User: My starting design is a 75-residue minibinder against elongation factor P from Alphaproteobacteria. How does it sit?

Target: MKINGNQIKIGNVLEHKGSLFVVTKTQAVKPGKGGAFNQVEMKSIIDNTKLNERFRADEIVERVRIDSESYQFLYSNDSELIFMNSNTYEQISVNQSMLDEKNHS

Starting design: QQAPVFKVPKEGRGYFLEAPARFYLALEAKDYKKAENILEFFYDTYRNEDPEYGAYLKEQLEEVREKKREKEASQ

Modelled complex:
């Protein structure tokens, strides 16, 4: 969903630079010159490293909706990990090859 | 005992669906720092939006942190 830079709150997950980040700090800033902006610290979903960004107050930012389904692990094989939706019992697979490019160790 | 139950947003599917898989593989490899990082992301995401699930995640996170400390102490 689209939000403005001034609407970013702690705990939001943002799609930014082709990845996902969880917001851990925000600070609204109104400088004497230039437009208002939001100073944001956020952590990468991949490795939890911190990124500091400035978002203009009126800038459009992509927020991930936290409308969630619960999944539990069932089993794995040489190529996939299988998860089950806890409410519907639908099974989904995550292909291990999609994960291998990002080094597990 | 087992890998945590993960709440997965319907949006952002690639990384959110992959993260539980990465967590499981990290546990299998005894890479507790990686497992910790993944749970911390979920905890930061949900601690305010769903406090009961946040509390559950905090318990799971403490288990991983204890395993991490035990492994570090044995090295």
């Amino acid at each position: 969903m689209k939000i403005n830079g001034n609407q970013i709150k702690i705990g939001n997950v943002l799609e930014h630079k082709g990845s996902l980040f969880v917001v851990t700090k925000t600070q609204a800033v109104k400088p004497g010159k230039g437009g208002a902006f939001n100073q944001v610290e956020m952590k990468s979903i991949i490795d939890n490293t911190k990124l500091n960004e400035r978002f203009r107050a009126d800038e459009i930012v992509e927020r991930v909706r936290i409308d969630s389904e619960s999944y539990q692990f069932l089993y794995s094989n040489d190529s996939e990990l299988i998860f089950m939706n806890s409410n519907t019992y639908e099974q989904i697979s995550v292909n291990q090859s999609m994960l291998d490019e990002k080094n597990h160790s | 005992q087992q890998a945590p139950v993960f709440k997965v947003p319907k949006e952002g599917r690639g990384y959110f669906l992959e993260a539980p898989a990465r967590f499981y593989l990290a546990l299998e490899a005894k890479d507790y720092k990686k497992a910790e990082n993944i749970l911390e992301f979920f905890y930061d995401t949900y601690r305010n939006e769903d406090p009961e699930y946040g509390a559950y995640l905090k318990e799971q996170l403490e288990e991983v942190r204890e395993k991490k400390r035990e492994k570090e102490a044995s090295q």

Advisor: All structures and binding effects here are computed predictions, not experimental findings. Binder F6, V8 and K10 pair backbone to backbone with target Y71, E69 and D67, and binder loop residue E11 forms a salt bridge with target R65. The first helix covers hydrophobic patches around target L20 and I45 and target F73, L81 and F83. The second rests F41 against target F21 and V22. Each mutant is compared with the parent, the best design so far.

User: Binder E11 pairs with target R65, Y24 touches target F73 and L81, and Y46 meets target I66 and S68. Does binding survive E11->K, Y24->F and Y46->W intact?

Advisor: Yes, predicted binding is about the same, and the parent stays. The pose shifts: K11 loses the salt bridge, F24 keeps target F73, and W46 rests on target S68. New contacts, including binder L17 with target Y71, may offset the losses.

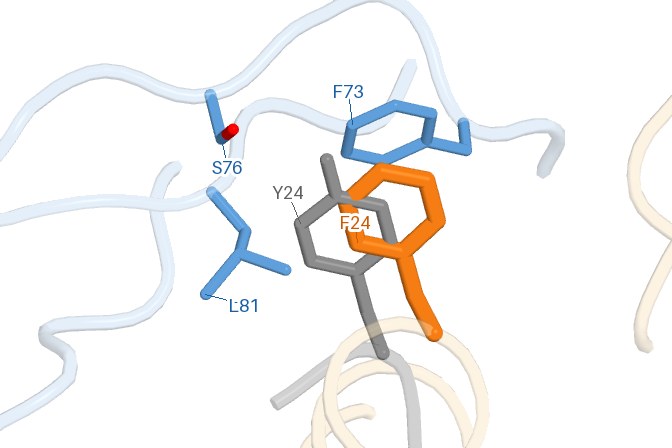
Y24->F near target F73, S76 and L81, with the old side chain gray, the new one orange and target residues blue. The close-ups each come from a single predicted structure, whose polar contacts are dashed; some don't hold up in repeat predictions, and the text doesn't count them.

User: Y15, in the first helix, lies against target L20, I45 and I46. Is it true that Y15->H would impair recognition?

Advisor: Not true; predicted recognition improves, and this mutant becomes the parent. H15 keeps only target L20, but binder R13 gains a hydrogen bond to target Y71 and binder A19 reaches target I45. The smaller ring may let the helix settle better.

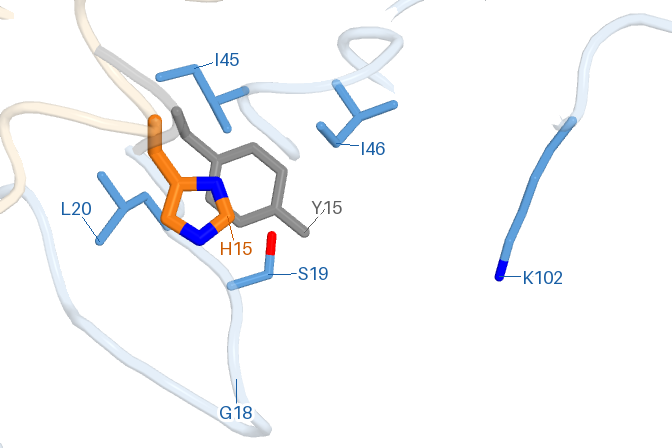
Y15->H beside target L20, I45 and I46.

User: Binder Y24 now touches target F73 and F83. How does Y24->F alone affect the thermodynamic favourability of binding?

Advisor: It is predicted to fall sharply. No reliable pose emerges, so contacts cannot explain why removing the hydroxyl costs so much in this parent.

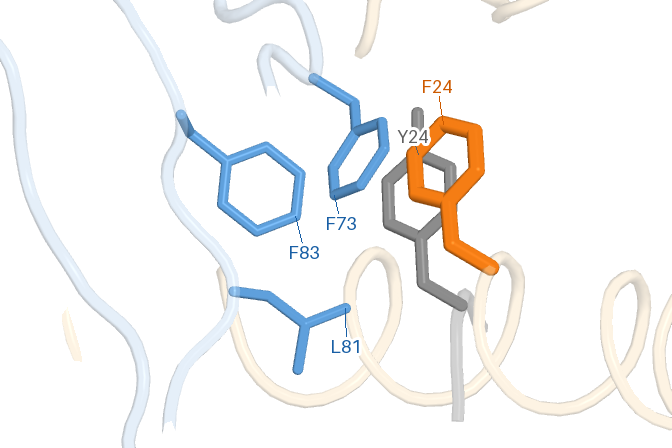
Y24->F near target F73, L81 and F83.

User: D44, in the second helix, touches target V22 and forms a salt bridge with target K43. With D44->E, would the complex be more or less stable?

Advisor: Less stable, as modelled, so D44 stays. The longer E44 touches target V22 and T24 but loses the bridge, which may matter in this parent.

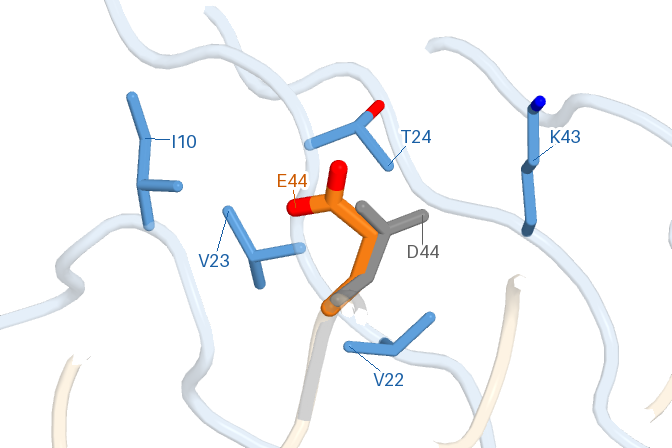
D44->E beside target V22, T24 and K43.

User: Binder strand residue K7 only grazes target S68, E69 and S70. Does binding survive K7->R intact?

Advisor: No, predicted binding weakens greatly. The mutant cannot be placed with confidence, and those faint contacts offer no explanation for the cost of a swap that preserves charge.

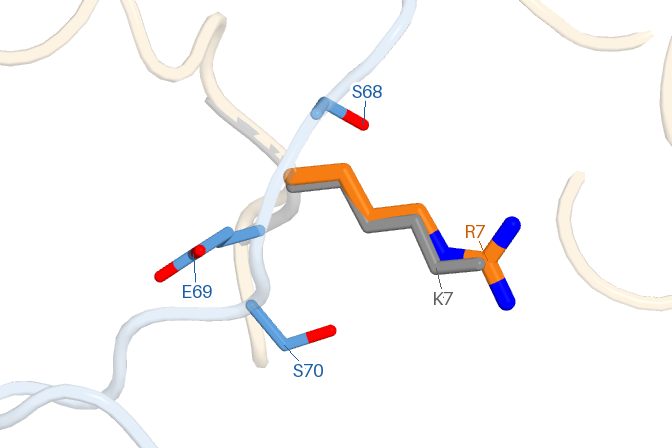
K7->R alongside target S68, E69 and S70.

User: Binder loop residues P4 and V5 skim the surface around target Y71, while helical E18 touches target L99. Would P4->V, V5->I and E18->P impair recognition?

Advisor: No, recognition is predicted to improve, and all three mutations enter the parent. V4 and I5 still make only glancing contact, P18 brushes target V94 and L99, and binder E11 approaches target V64 and the like-charged E62. These contacts do not clearly explain the gain, and no single mutation can take credit.

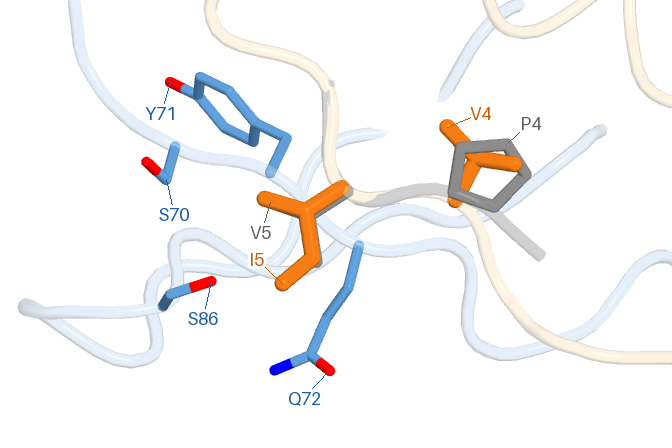
P4->V and V5->I near target S70, Y71, Q72 and S86.

User: Binder F16 nestles among target V13, L20, I45 and V64, and the binder's N48 grazes target I10. What do F16->L and N48->Q do to the favourability of binding?

Advisor: It drops steeply in the prediction. Q48 hydrogen-bonds to the backbone of target I10, but L16 has no lasting contact, and binder E11 loses its hydrogen bond to target R65. Leucine may be too small to span the patch the ring covers.

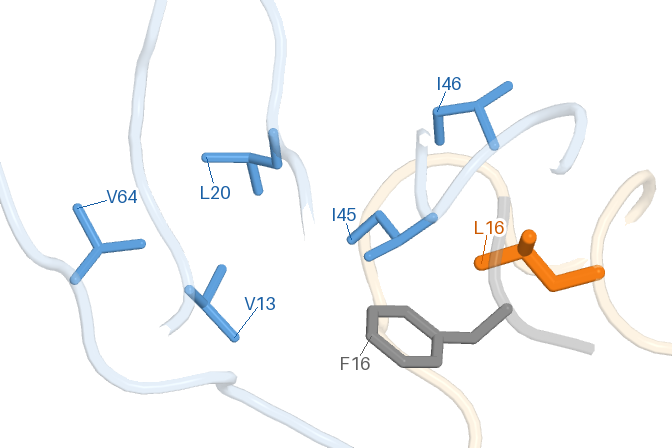
F16->L near target V13, L20, I45 and V64.

User: Binder D44 still contacts target V22 and K43. If D44->E went into this newer parent, would the complex be more or less stable?

Advisor: About equally stable, by prediction, so the parent stays. E44 again keeps target V22 and loses the salt bridge, suggesting that the bridge is not always needed.

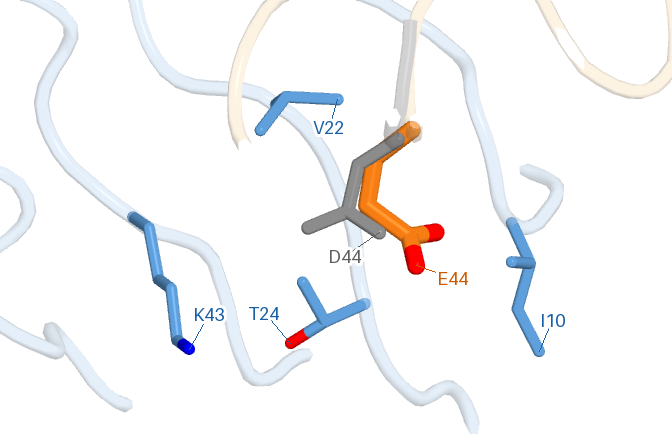
D44->E near target I10, V22, T24 and K43.

User: In the first helix, P20 touches target F83, and Y24 touches target F73 and F83. Does binding survive P20->A with Y24->F?

Advisor: Yes, and it is predicted to improve greatly, making this the parent. Both positions keep their partners, and binder L17 gains target F83. Replacing proline may regularise the helix and seat phenylalanine against the aromatic patch. Y24->F alone does badly in an earlier parent, so context appears important, though P20->A is not tested separately.

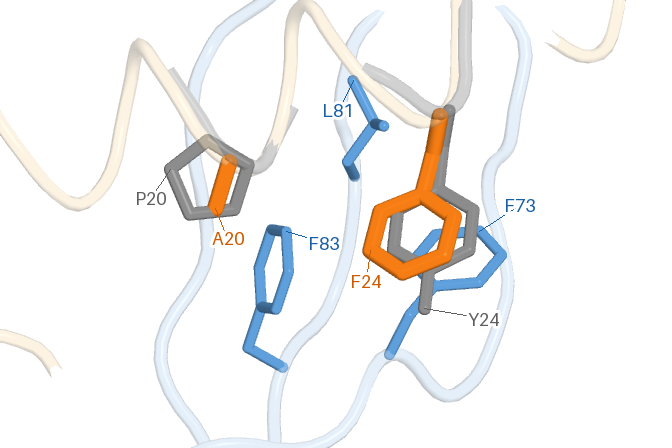
P20->A and Y24->F beside target F73, L81 and F83.

User: Binder V8 and K10 pair with the backbone of target E69 and D67, and F24 meets target F73 and F83. Suppose I say V8->Y, K10->S and F24->W would impair recognition. True?

Advisor: True, and severely, according to the prediction. Y8 and W24 keep their partners and S10 hydrogen-bonds to target D67, but binder Y46 loses its hydrogen bond to target S68. The larger rings may strain the fit, though the contacts leave the cause unclear.

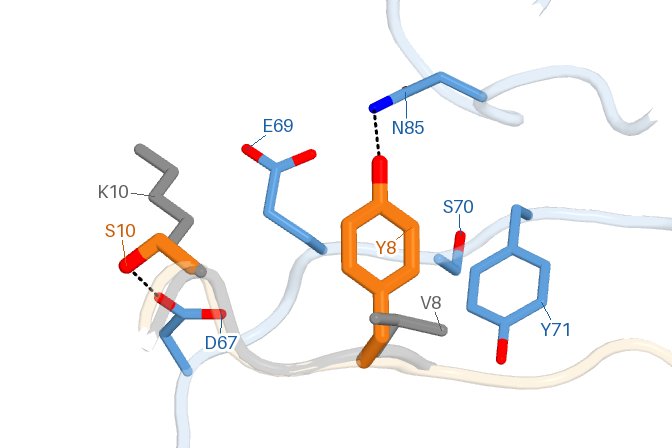
V8->Y and K10->S along target D67, E69 and Y71.

User: Binder F16 covers target V13, L20 and I45, F24 meets target F73 and F83, and Y46 contacts target I66 and S68. How does favourability respond to F16->H, F24->E and Y46->H?

Advisor: Computed favourability goes far down. Both histidines scarcely reach the target, E24 sits against the same aromatic rings, and binder E11 loses target R65. Lost hydrophobic packing and a charge on a nonpolar patch probably both contribute.

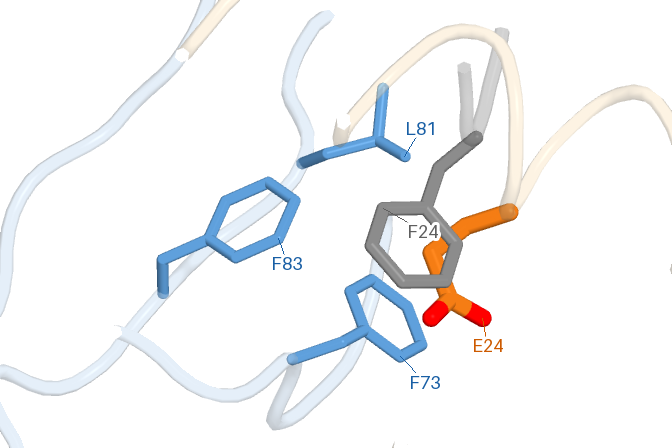
F24->E beside target F73, L81 and F83.

User: Binder E11 holds target R65 by both backbone and side chain, while A20 touches target F83. Would E11->I and A20->H make the complex more or less stable?

Advisor: Much less stable, in the model. The binder shifts, I11 lies against target L20 and V64, and H20 finds no consistent partner. Isoleucine cannot reproduce the glutamate's polar bonds, and histidine may not fit where alanine does.

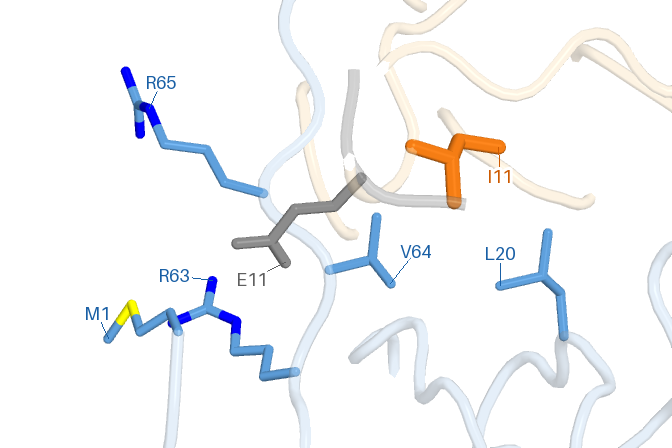
E11->I near target L20, V64 and R65.

User: A21, in the first helix, sits among target L81, F83, V94 and L99. Does binding come through A21->L intact?

Advisor: No, it is expected to weaken greatly. L21 touches the same residues, but binder E11 loses its salt bridge with target R65. The pocket probably suits a methyl group, with extra bulk disturbing the fit elsewhere.

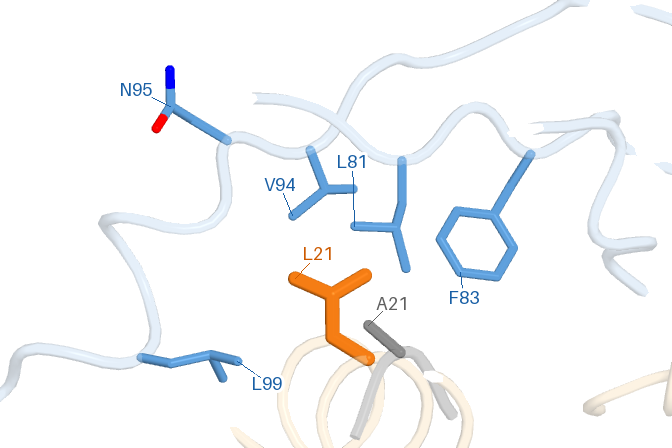
A21->L among target L81, F83, V94 and L99.

User: Binder E11 pairs with target R65, and Y46 hydrogen-bonds to target S68. Is it true that E11->R and Y46->F would impair recognition?

Advisor: True, predicted recognition suffers badly. R11 turns to target E15 and L20, F46 keeps its packing without the hydrogen bond, and binder H15 and F16 both lose target L20. The reversed charge may redirect the loop and unsettle the neighbouring helix.

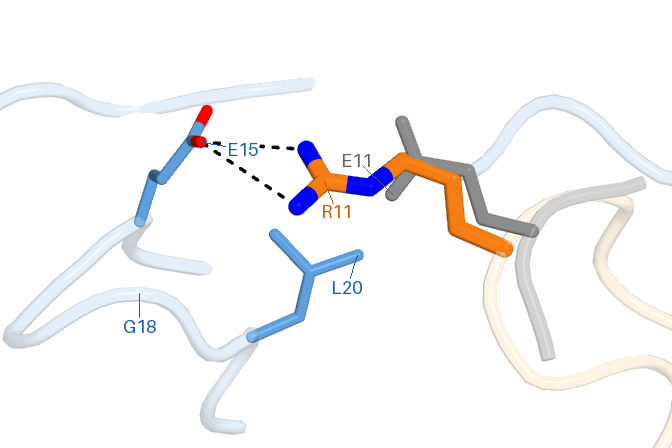
E11->R near target E15, G18 and L20, with the old binder laid onto the new pose.

User: In the binder's strand, F6 pairs with the backbone of target Y71, and K7 skims target S68 to S70. How do F6->S and K7->A affect the favourability of binding?

Advisor: It falls a long way, as computed. S6 keeps the pairing and adds a hydrogen bond with target S70, while A7 remains peripheral, so these contacts do not explain the loss. Perhaps the original side chains support the binder's own structure.

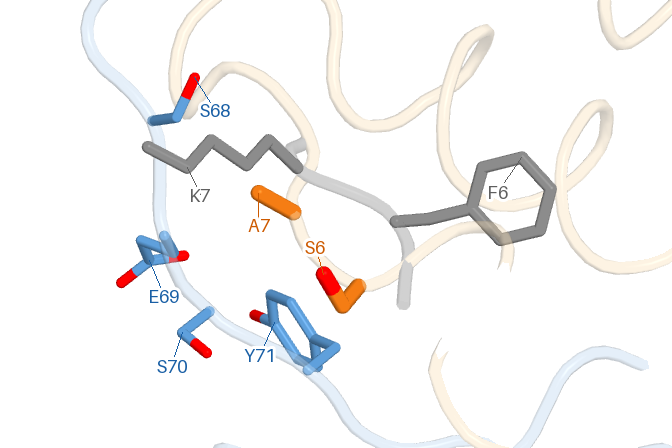
F6->S and K7->A along target S68, E69, S70 and Y71.

User: Binder loop residue G12 grazes target L20, H15 touches target L20 and I45, and Y46 meets target I66 and S68. With G12->I, H15->F and Y46->M, is the complex more or less stable?

Advisor: Far less stable, by prediction. The pose moves, bringing I12 and F15 onto target V22, while M46 only brushes target S68 and binder E11 loses target R65. Bulk in place of glycine may displace the loop, although that mutation is not isolated.

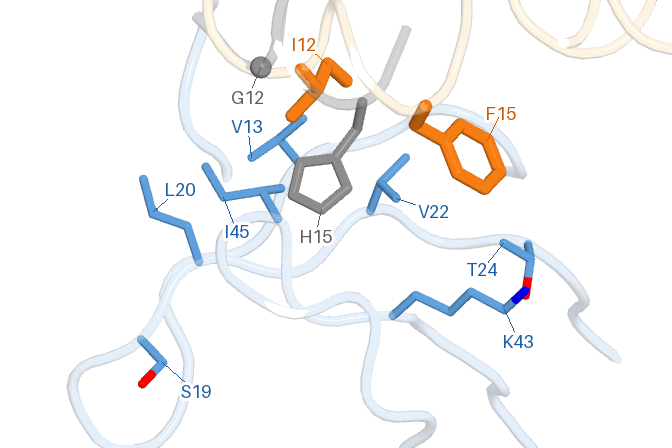
G12->I and H15->F near target L20, V22 and I45.

User: Binder I5 lightly touches target S70 to Q72 and S86, and F16 covers target V13, L20 and I45. Does binding survive I5->G and F16->H intact?

Advisor: No, modelled binding is much weaker. G5 grazes target Y71, H16 keeps only target I45, and binder E11 lets go of target R65. A polar ring likely suits this patch poorly, and glycine may loosen the approach to the strand.

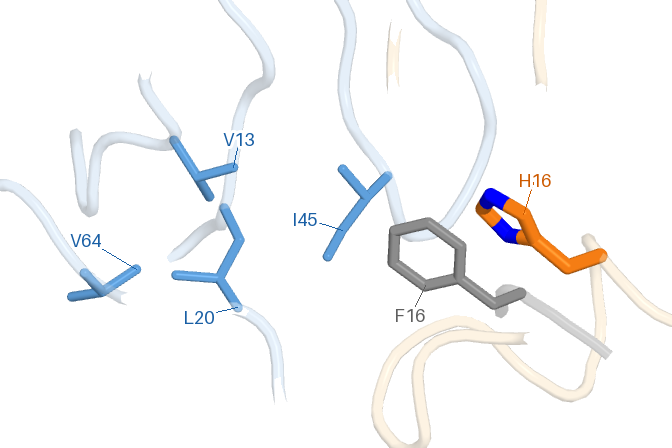
F16->H beside target V13, L20, I45 and V64.

User: In the second helix, F41 rests on target F21, V22, S44 and I45, and D44 touches target V22. Would F41->G and D44->W impair recognition?

Advisor: Yes, the predicted impairment is large. G41 hardly reaches the target, while W44 lies on target V22 and T24. Tryptophan there apparently cannot replace the missing ring, and glycine may also weaken the helix.

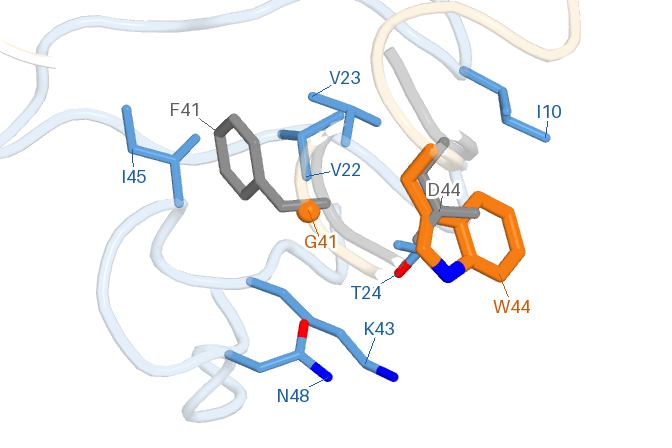
F41->G and D44->W near target V22, T24, I45 and N48.

User: Binder F16 and F41 both touch the patch around target I45, and R22 lies against target I46 and L99. How is the favourability of binding affected by F16->S, R22->E and F41->N?

Advisor: It is predicted to go down sharply. S16 makes no stable contact, E22 keeps only target L99, N41 touches target N48, and binder E11 loses target R65. Small polar side chains probably leave the hydrophobic surface poorly covered.

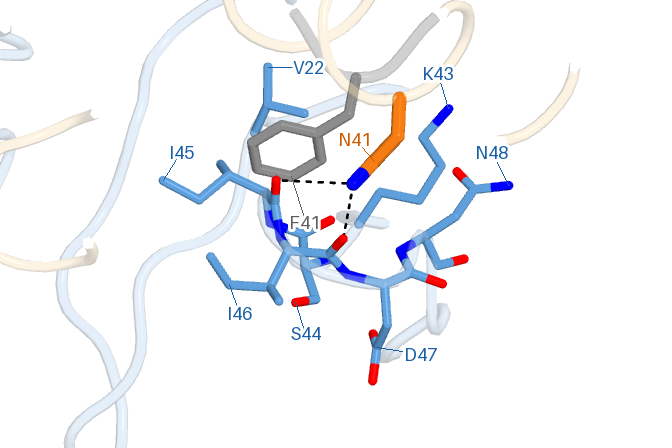
F41->N near target V22, S44, I45 and N48.

User: Which design is best overall, and what does this target want?

Advisor: The best carries P4->V, V5->I, Y15->H, E18->P, P20->A and Y24->F. It is predicted to bind far better than the start, with a confidently modelled interface.

Final design: QQAVIFKVPKEGRGHFLPAAARFFLALEAKDYKKAENILEFFYDTYRNEDPEYGAYLKEQLEEVREKKREKEASQ

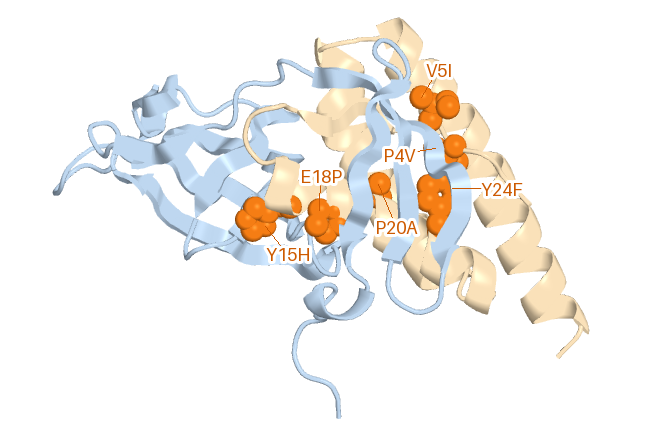
The final complex, with the target pale blue, the binder pale orange and side chains that differ from the start as orange spheres.

The predictions favour a binder strand paired with target D67, E69 and Y71, followed by glutamate at position 11 facing target R65. They favour phenylalanine at binder positions 16 and 41 around target I45, histidine over tyrosine at 15, and tyrosine at 46 to hydrogen-bond with target S68. Against target F83 and its neighbours, they favour small alanines at binder positions 20 and 21, with F24 when A20 accompanies it.

They disfavour extra bulk at binder position 21, arginine at 7, and mutants that put small or polar residues at 16 or 41, a charge at 24, or bulk at 12 or 20. Many of these preferences rest on combined mutations, so they are less certain individually and may depend on the parent.